Fitting a minibinder to electron transfer flavoprotein subunit alpha

A binder for this site on electron transfer flavoprotein subunit alpha, from Pseudomonadota, faced a problem of mixed chemistry. Leucines, alanines and a phenylalanine lay among charged and polar groups, and covering the greasy parts risked cutting their neighbors off from water. The starting point was a helical minibinder of 93 residues. Nothing here was made or tested, so all structures and binding effects are predictions.

The target sequence: MSNTQKTILVIAQHNKPEALRMATGLTLLDDEVRVAVLGELGDDQDTLMQMEALEFAEAPVESIAAETDEGMGRLADAIIGADAVYVI

The starting binder: SKILAKILAKVVKVLKKNKGDLEKGLKLAITFLEAAIPVVDKEVADKLDKIIKKIEKVEPSEKAVKKLIEELKKLALKEAGEDIEEIVNLLNN

Structure prediction before any mutation:
């Protein structure tokens, strides 16, 4: 039986609504979920509901400006700190 | 392994935390159920989808909340193996 909790990073880059849905589904499993958003999220109802679900699940969502040195450093730290990374 | 028990626990927690706004509570619960569909097997996913559609057809109410919990309880009991005790404990509290 595996008892080791892992950290999953979901990077929302190309299909942000799908990235948020995948992250929400992953919060139902045993592993820790973190989300990094590259750029802007929409304000559509589906995105707002997914953000509320992620907040309820206590999955951190971080907006990262990857075009800056500081943002790239934060993204690199998040990737290094994760056991699995999904880019969507 | 214990995915249905975790789904039920999350839904119950969401509904309890949102007793003051049943429409929001039900919408949030449905959001988690929809997110569960790709991580469960197809037979369970189809049954979850049917439950979601039943609940979306009715006005938000305490009756709708109870029906959602009952439908999920039935599904969890039907599909449960050794996790049934956890599900029963959740439903009796």
């Amino acid at each position: 039986m595996s008892n080791t909790q892992k950290t999953i990073l979901v990077i929302a880059q190309h299909n942000k609504p799908e990235a948020l849905r995948m992250a929400t589904g992953l919060t139902l499993l045993d592993d820790e979920v973190r989300v990094a958003v590259l750029g802007e999220l929409g304000d559509d109802q589906d995105t707002l509901m997914q953000m509320e679900a992620l907040e309820f699940a206590e999955a951190p969502v971080e907006s990262i400006a990857a075009e800056t040195d500081e943002g790239m450093g934060r993204l690199a730290d998040a990737i290094i700190g994760a056991d699995a990374v999904y880019v969507i | 392994s214990k995915i249905l028990a975790k789904i039920l626990a999350k839904v119950v927690k969401v509904l309890k935390k949102n007793k003051g706004d049943l429409e929001k509570g039900l919408k949030l619960a449905i959001t988690f159920l929809e997110a569960a569909i790709p991580v469960v097997d197809k037979e369970v996913a189809d049954k979850l989808d049917k439950i979601i559609k039943k609940i979306e057809k009715v006005e938000p109410s305490e009756k709708a909340v109870k029906k959602l919990i009952e439908e999920l309880k039935k599904l969890a009991l039907k599909e449960a193996g050794e996790d049934i005790e956890e599900i029963v404990n959740l439903l009796n509290n």

Each round altered the baseline, meaning the best design up to that point. Round 1 paired Lys17→Leu in the binder's first helix with Ala36→Ser in its second. Lys17 had rested against target Phe56, while Ala36 grazed target Leu28. The predicted binding call was a loss. No reliable bound arrangement emerged, and the blame could not be assigned to either change.

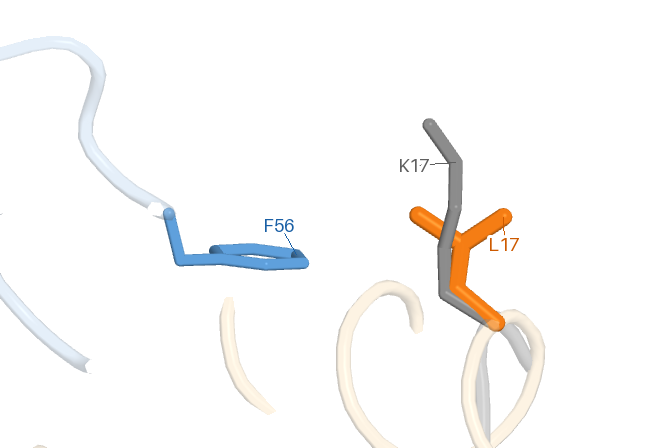
Lys17→Leu beside target Phe56, with the old side chain in gray, the new one in orange and the target in blue. Dashes in these pictures mark polar contacts in a single prediction; some don't hold up in repeat predictions, and the text doesn't count them.

Round 2 tried Leu28→Tyr in the binder's second helix, where the leucine lay against target Met49, Glu52, Ala53 and Phe56. This binder was predicted to underperform the baseline badly. It found no convincing placement, perhaps because a large, rigid ring could not fit where the compact leucine had.

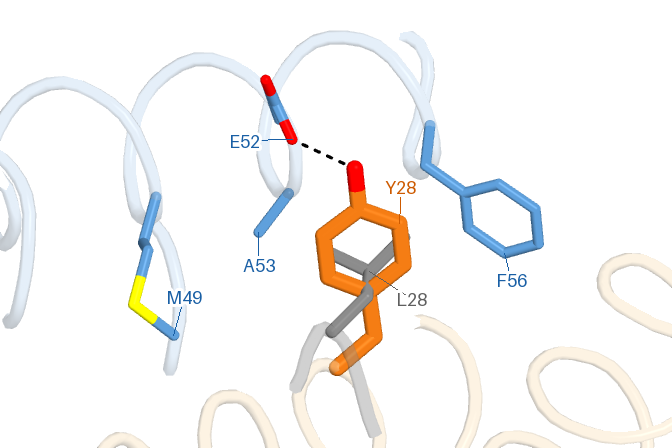
Leu28→Tyr with target Met49, Glu52, Ala53 and Phe56.

Round 3 combined Ala35→Asp and Val39→Ile, farther along that helix. Ala35 had touched target Thr24, and Val39 only just reached target Gly25. The computed outcome was a large gain in binding, and the pair became the baseline. Asp35 sat against target Arg21 and Thr24 and hydrogen-bonded to Gln50, while Ile39 met target Leu28 and Leu29. An acid near an arginine and extra hydrocarbon near leucines both made chemical sense, though this round could not divide the credit.

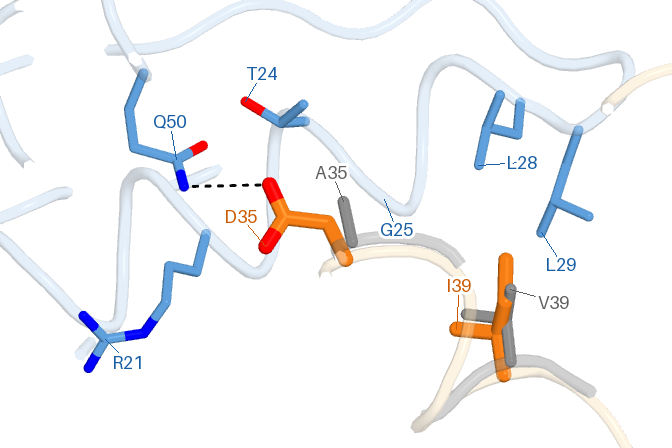
Ala35→Asp and Val39→Ile with target Arg21, Thr24, Gly25, Leu28, Leu29 and Gln50.

Round 4 made Leu28→Met, returning to the binder leucine that covered target Met49, Glu52, Ala53 and Phe56. The mutant's predicted binding was greatly diminished. The methionine kept the other contacts but left target Met49, which binder Thr31 now touched. Taken with the tyrosine result, this suggested that leucine's branched shape mattered as well as its greasiness.

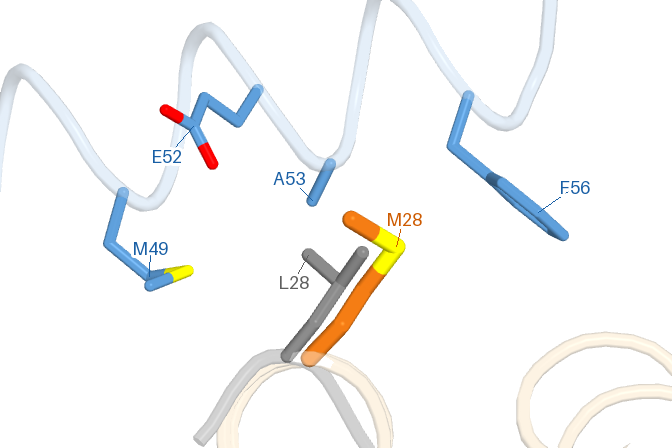
Leu28→Met with target Met49, Glu52, Ala53 and Phe56.

Round 5 tested Phe32→Leu, midway along the binder's second helix. The ring had spanned target Thr24, Leu28, Ala53, Phe56 and Ala57. Following this change, the target was expected to be bound about as well as before, and the baseline stayed. Leu32 reached only target Leu28, and some nearby packing was lost, but binder Lys10 gained hydrogen bonds to the backbone of target Thr27, Leu28 and Leu29. Those bonds may have offset the smaller nonpolar footprint.

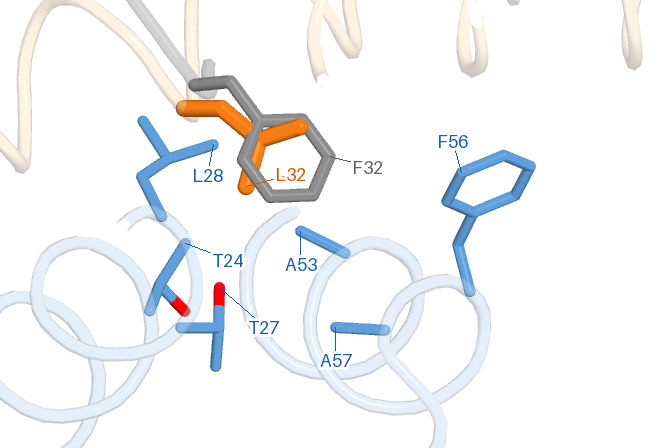
Phe32→Leu with target Thr24, Leu28, Ala53, Phe56 and Ala57.

Round 6 replaced the same broadly packed ring through Phe32→Ile. The predicted call was a large loss, with no dependable docking. Isoleucine is leucine's isomer but branches right next to the backbone, which probably suited this helical position less well.

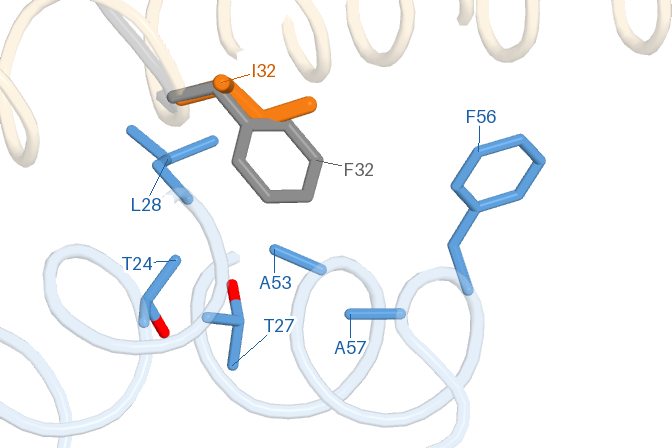
Phe32→Ile with target Thr24, Leu28, Ala53, Phe56 and Ala57.

Round 7 made Asp35→Asn, altering the binder residue that touched target Arg21 and Thr24 and bonded to Gln50. This design fell far below the baseline in modelled binding and had no clear placement. Asparagine keeps nearly the same shape and can still hydrogen-bond, so the negative charge near Arg21 was the likely missing ingredient.

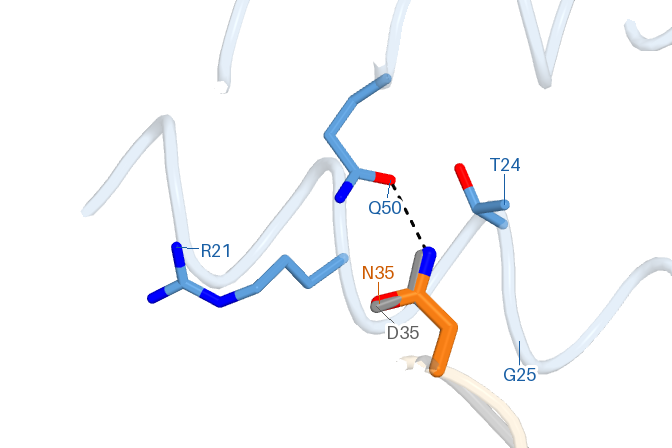
Asp35→Asn with target Arg21, Thr24, Gly25 and Gln50.

Round 8 joined Lys10→Gln, in the binder's first helix, with Asp35→Ile. Lys10 had leaned on target Leu28 and Phe56, and Asp35 on Arg21, Thr24 and Gln50. The computed outcome was a heavy loss of binding, without a trustworthy complex. Removing the acid again could have been enough, leaving the glutamine's effect unknown.

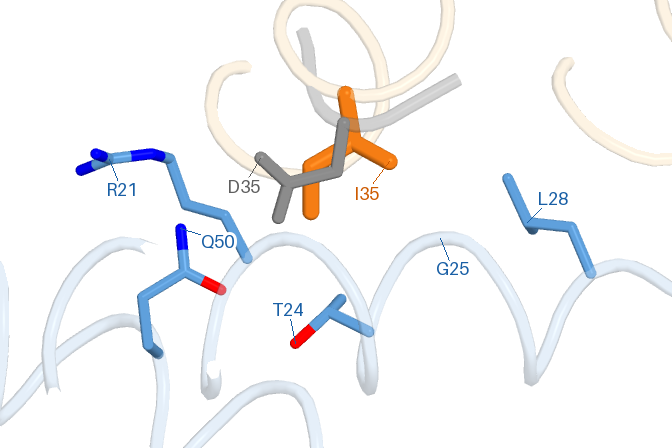
Asp35→Ile with target Arg21, Thr24, Gly25, Leu28 and Gln50.

Round 9 brought Lys24→Glu and Asp35→Glu to the binder's second helix. Lys24 had formed a salt bridge with target Glu52, while Asp35 held its bond to target Gln50. Predicted binding was sharply reduced, and no settled arrangement appeared. Glu24 might have repelled target Glu52, or Glu35 might have carried its charge too far out, and the two effects could not be separated.

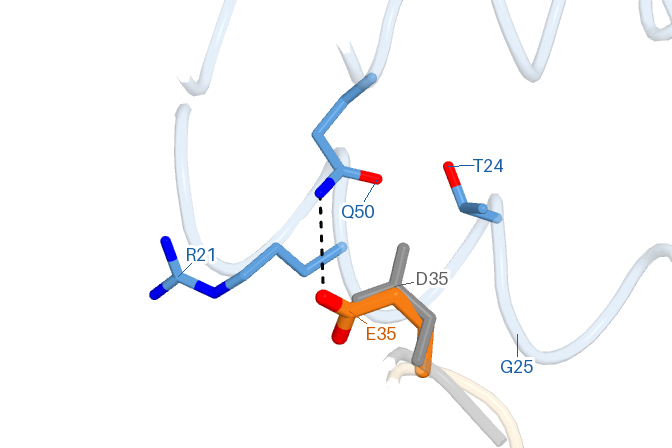
Asp35→Glu with target Arg21, Thr24, Gly25 and Gln50.

Round 10 coupled Lys24→Pro with Phe32→Met, replacing the binder's partner for target Glu52 and its ring over the nonpolar patch. After these changes, binding was expected to match the baseline, which was retained. Pro24 made no lasting target contact, while Met32 touched target Thr24, Leu28 and Ala53. Some neighboring packing went, but binder Lys10 bonded to the backbone of target Thr27 and Leu29. The salt bridge appeared dispensable, at least in this combination.

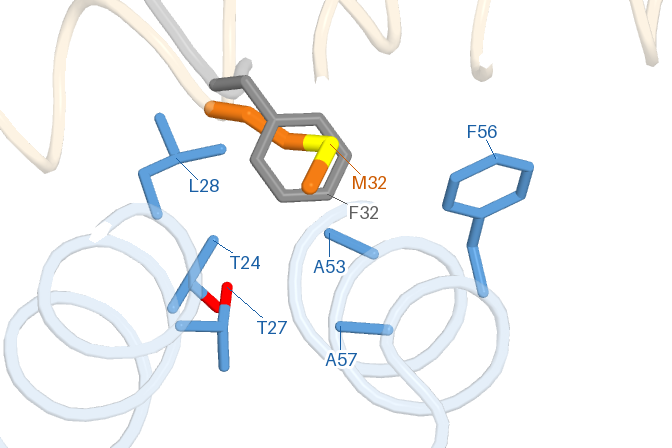
Phe32→Met with target Thr24, Leu28, Ala53, Phe56 and Ala57.

Round 11 tried Ile39→Asn, where the binder's isoleucine had nestled against target Leu28 and Leu29. The modelled binding call was a steep loss. Asn39 merely brushed target Gly25, Leu26 and Leu29, and binder Ile3, Lys10 and Leu28 each lost some packing. A polar amide was probably a poor cover for this leucine-rich stretch.

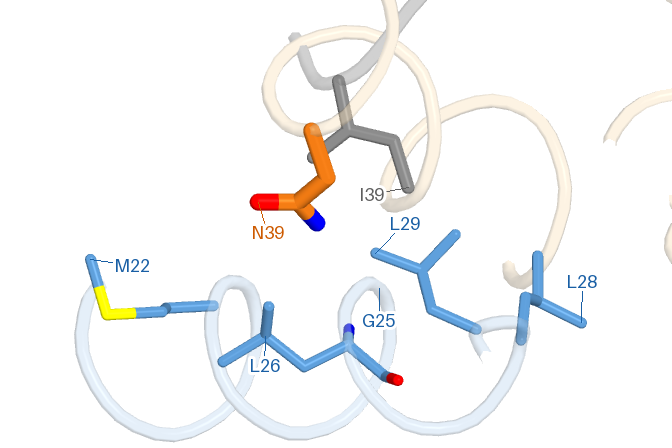
Ile39→Asn with target Gly25, Leu26, Leu28 and Leu29.

Round 12 combined Lys10→Ile with Phe32→Leu, both at binder positions touching target Leu28 and Phe56. The resulting binder was predicted to trail the baseline by a wide margin, and it lacked a credible placement. Since Leu32 alone had been tolerated, suspicion fell on Ile10, which could not supply the backbone hydrogen bonds that lysine had made in round 5.

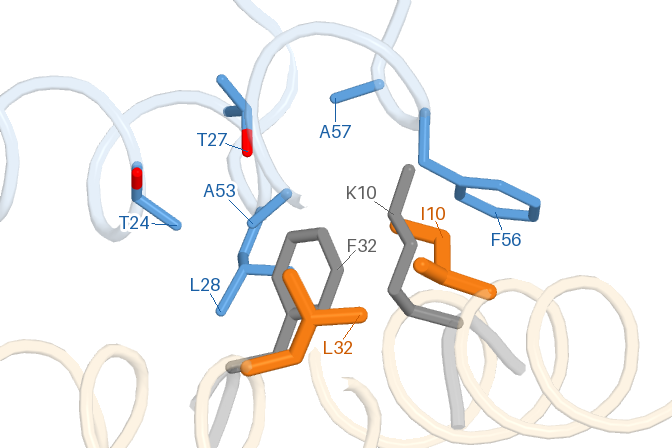
Lys10→Ile and Phe32→Leu with target Thr24, Thr27, Leu28, Ala53, Phe56 and Ala57.

Round 13 paired Lys10→Tyr with Ile39→Met. The binder's lysine had contacted target Leu28 and Phe56, and its isoleucine target Leu28 and Leu29. The predicted outcome was a large loss of binding, with no reliable complex. Losing the lysine's amine or the isoleucine's compact shape could each have been responsible.

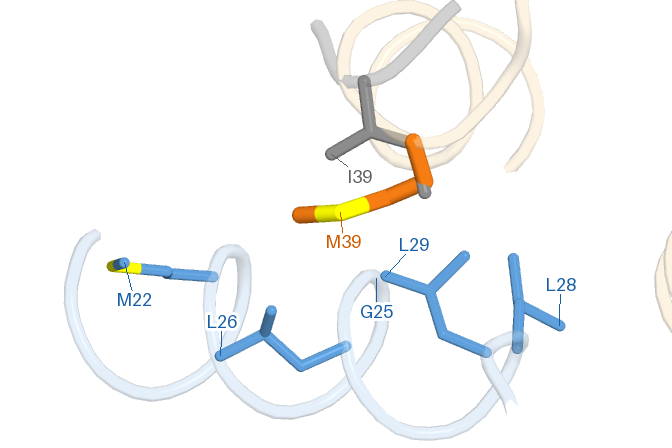
Ile39→Met with target Met22, Gly25, Leu26, Leu28 and Leu29.

Round 14 made Val11→Ile in the binder's first helix, at a position with no consistent target contact. The mutant's computed binding was enhanced, and it became the baseline. Ile11 only skimmed target Leu28, but its neighbors shifted. Binder Lys6 packed against target Asp30, Ile7 met target Leu29, and Lys10 bonded to the backbone of target Thr27. Meanwhile, binder Ile3 left target Leu28, and Lys10 and Lys13 left target Phe56. The added carbon may have reseated the helix slightly.

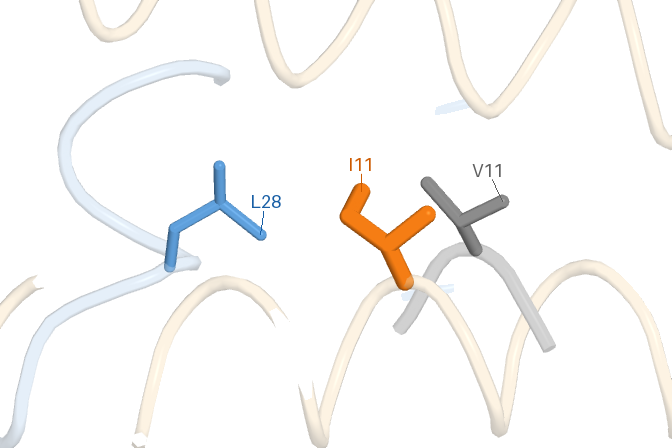
Val11→Ile beside target Leu28.

Round 15 tested Lys10→Leu with Phe32→Ala. Binder Lys10 now hydrogen-bonded to the backbone of target Thr27, Leu28 and Leu29, while Phe32 still covered the nonpolar patch. Following these changes, the target was predicted to be bound far worse than by the baseline. No convincing arrangement remained, plausibly because the hydrogen-bond donor and most of the ring's bulk were removed together.

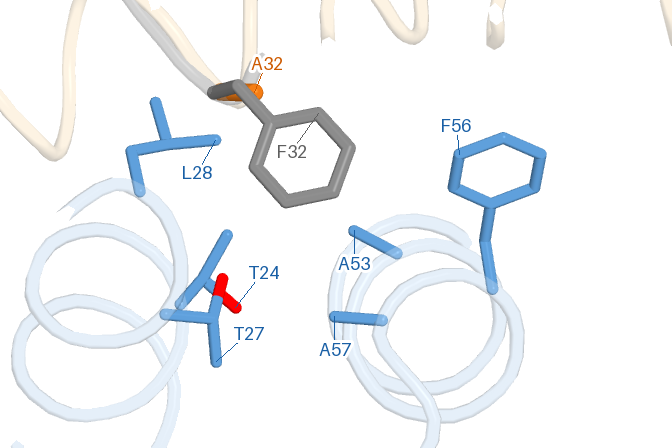
Lys10→Leu and Phe32→Ala were tried together, and this close-up shows Phe32→Ala with target Thr24, Leu28, Ala53, Phe56 and Ala57.

Round 16 tried Ile84→Lys in the binder's fifth helix, where the isoleucine had no regular contact with the target. The predicted binding call was a gain, and the change was kept. Lys84 made no persistent contact either, so the contacts did not explain the improvement.

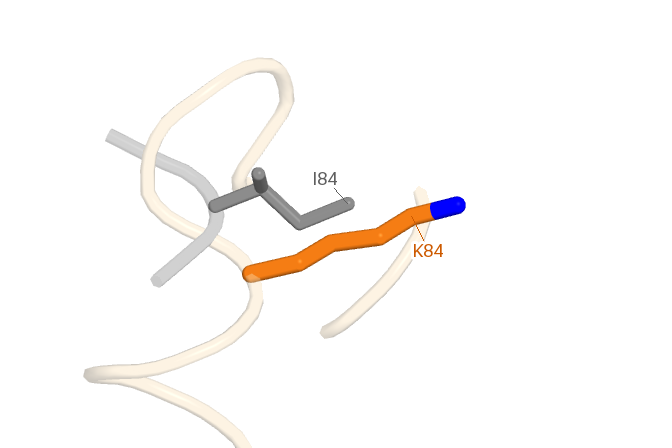
Ile84→Lys, with no target residue near enough to draw.

The best design overall carried Val11→Ile, Ala35→Asp, Val39→Ile and Ile84→Lys. It was predicted to bind far better than the start, with a confidently modelled interface.

Its sequence: SKILAKILAKIVKVLKKNKGDLEKGLKLAITFLEDAIPIVDKEVADKLDKIIKKIEKVEPSEKAVKKLIEELKKLALKEAGEDKEEIVNLLNN

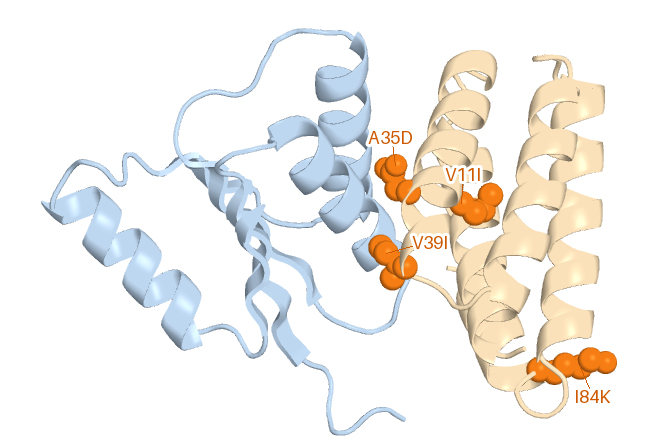
The final complex, with the target in pale blue, the binder in pale orange and the changed side chains as orange spheres.

The predictions favored a second helix with closely fitted side chains. Binder position 28 preferred leucine against target Met49, Glu52 and Ala53. Position 32 accepted phenylalanine, leucine or, alongside Pro24, methionine over the patch around target Leu28. Position 35 favored aspartate beside target Arg21 and Gln50, and position 39 favored isoleucine, which ended up against target Gly25 and Leu26.

On the first helix, the predictions favored isoleucine at 11 and lysine at 10, bonding to the backbone of target Thr27 through Leu29, although Lys10 was only ever replaced alongside another change. Binder Val14 and Lys17 covered target Phe56, while Lys6 and Lys24 formed salt bridges with target Asp30 and Glu52. The clearest things to avoid, by these predictions, were tyrosine or methionine at 28, isoleucine at 32, losing the charge at 35, and a polar amide at 39.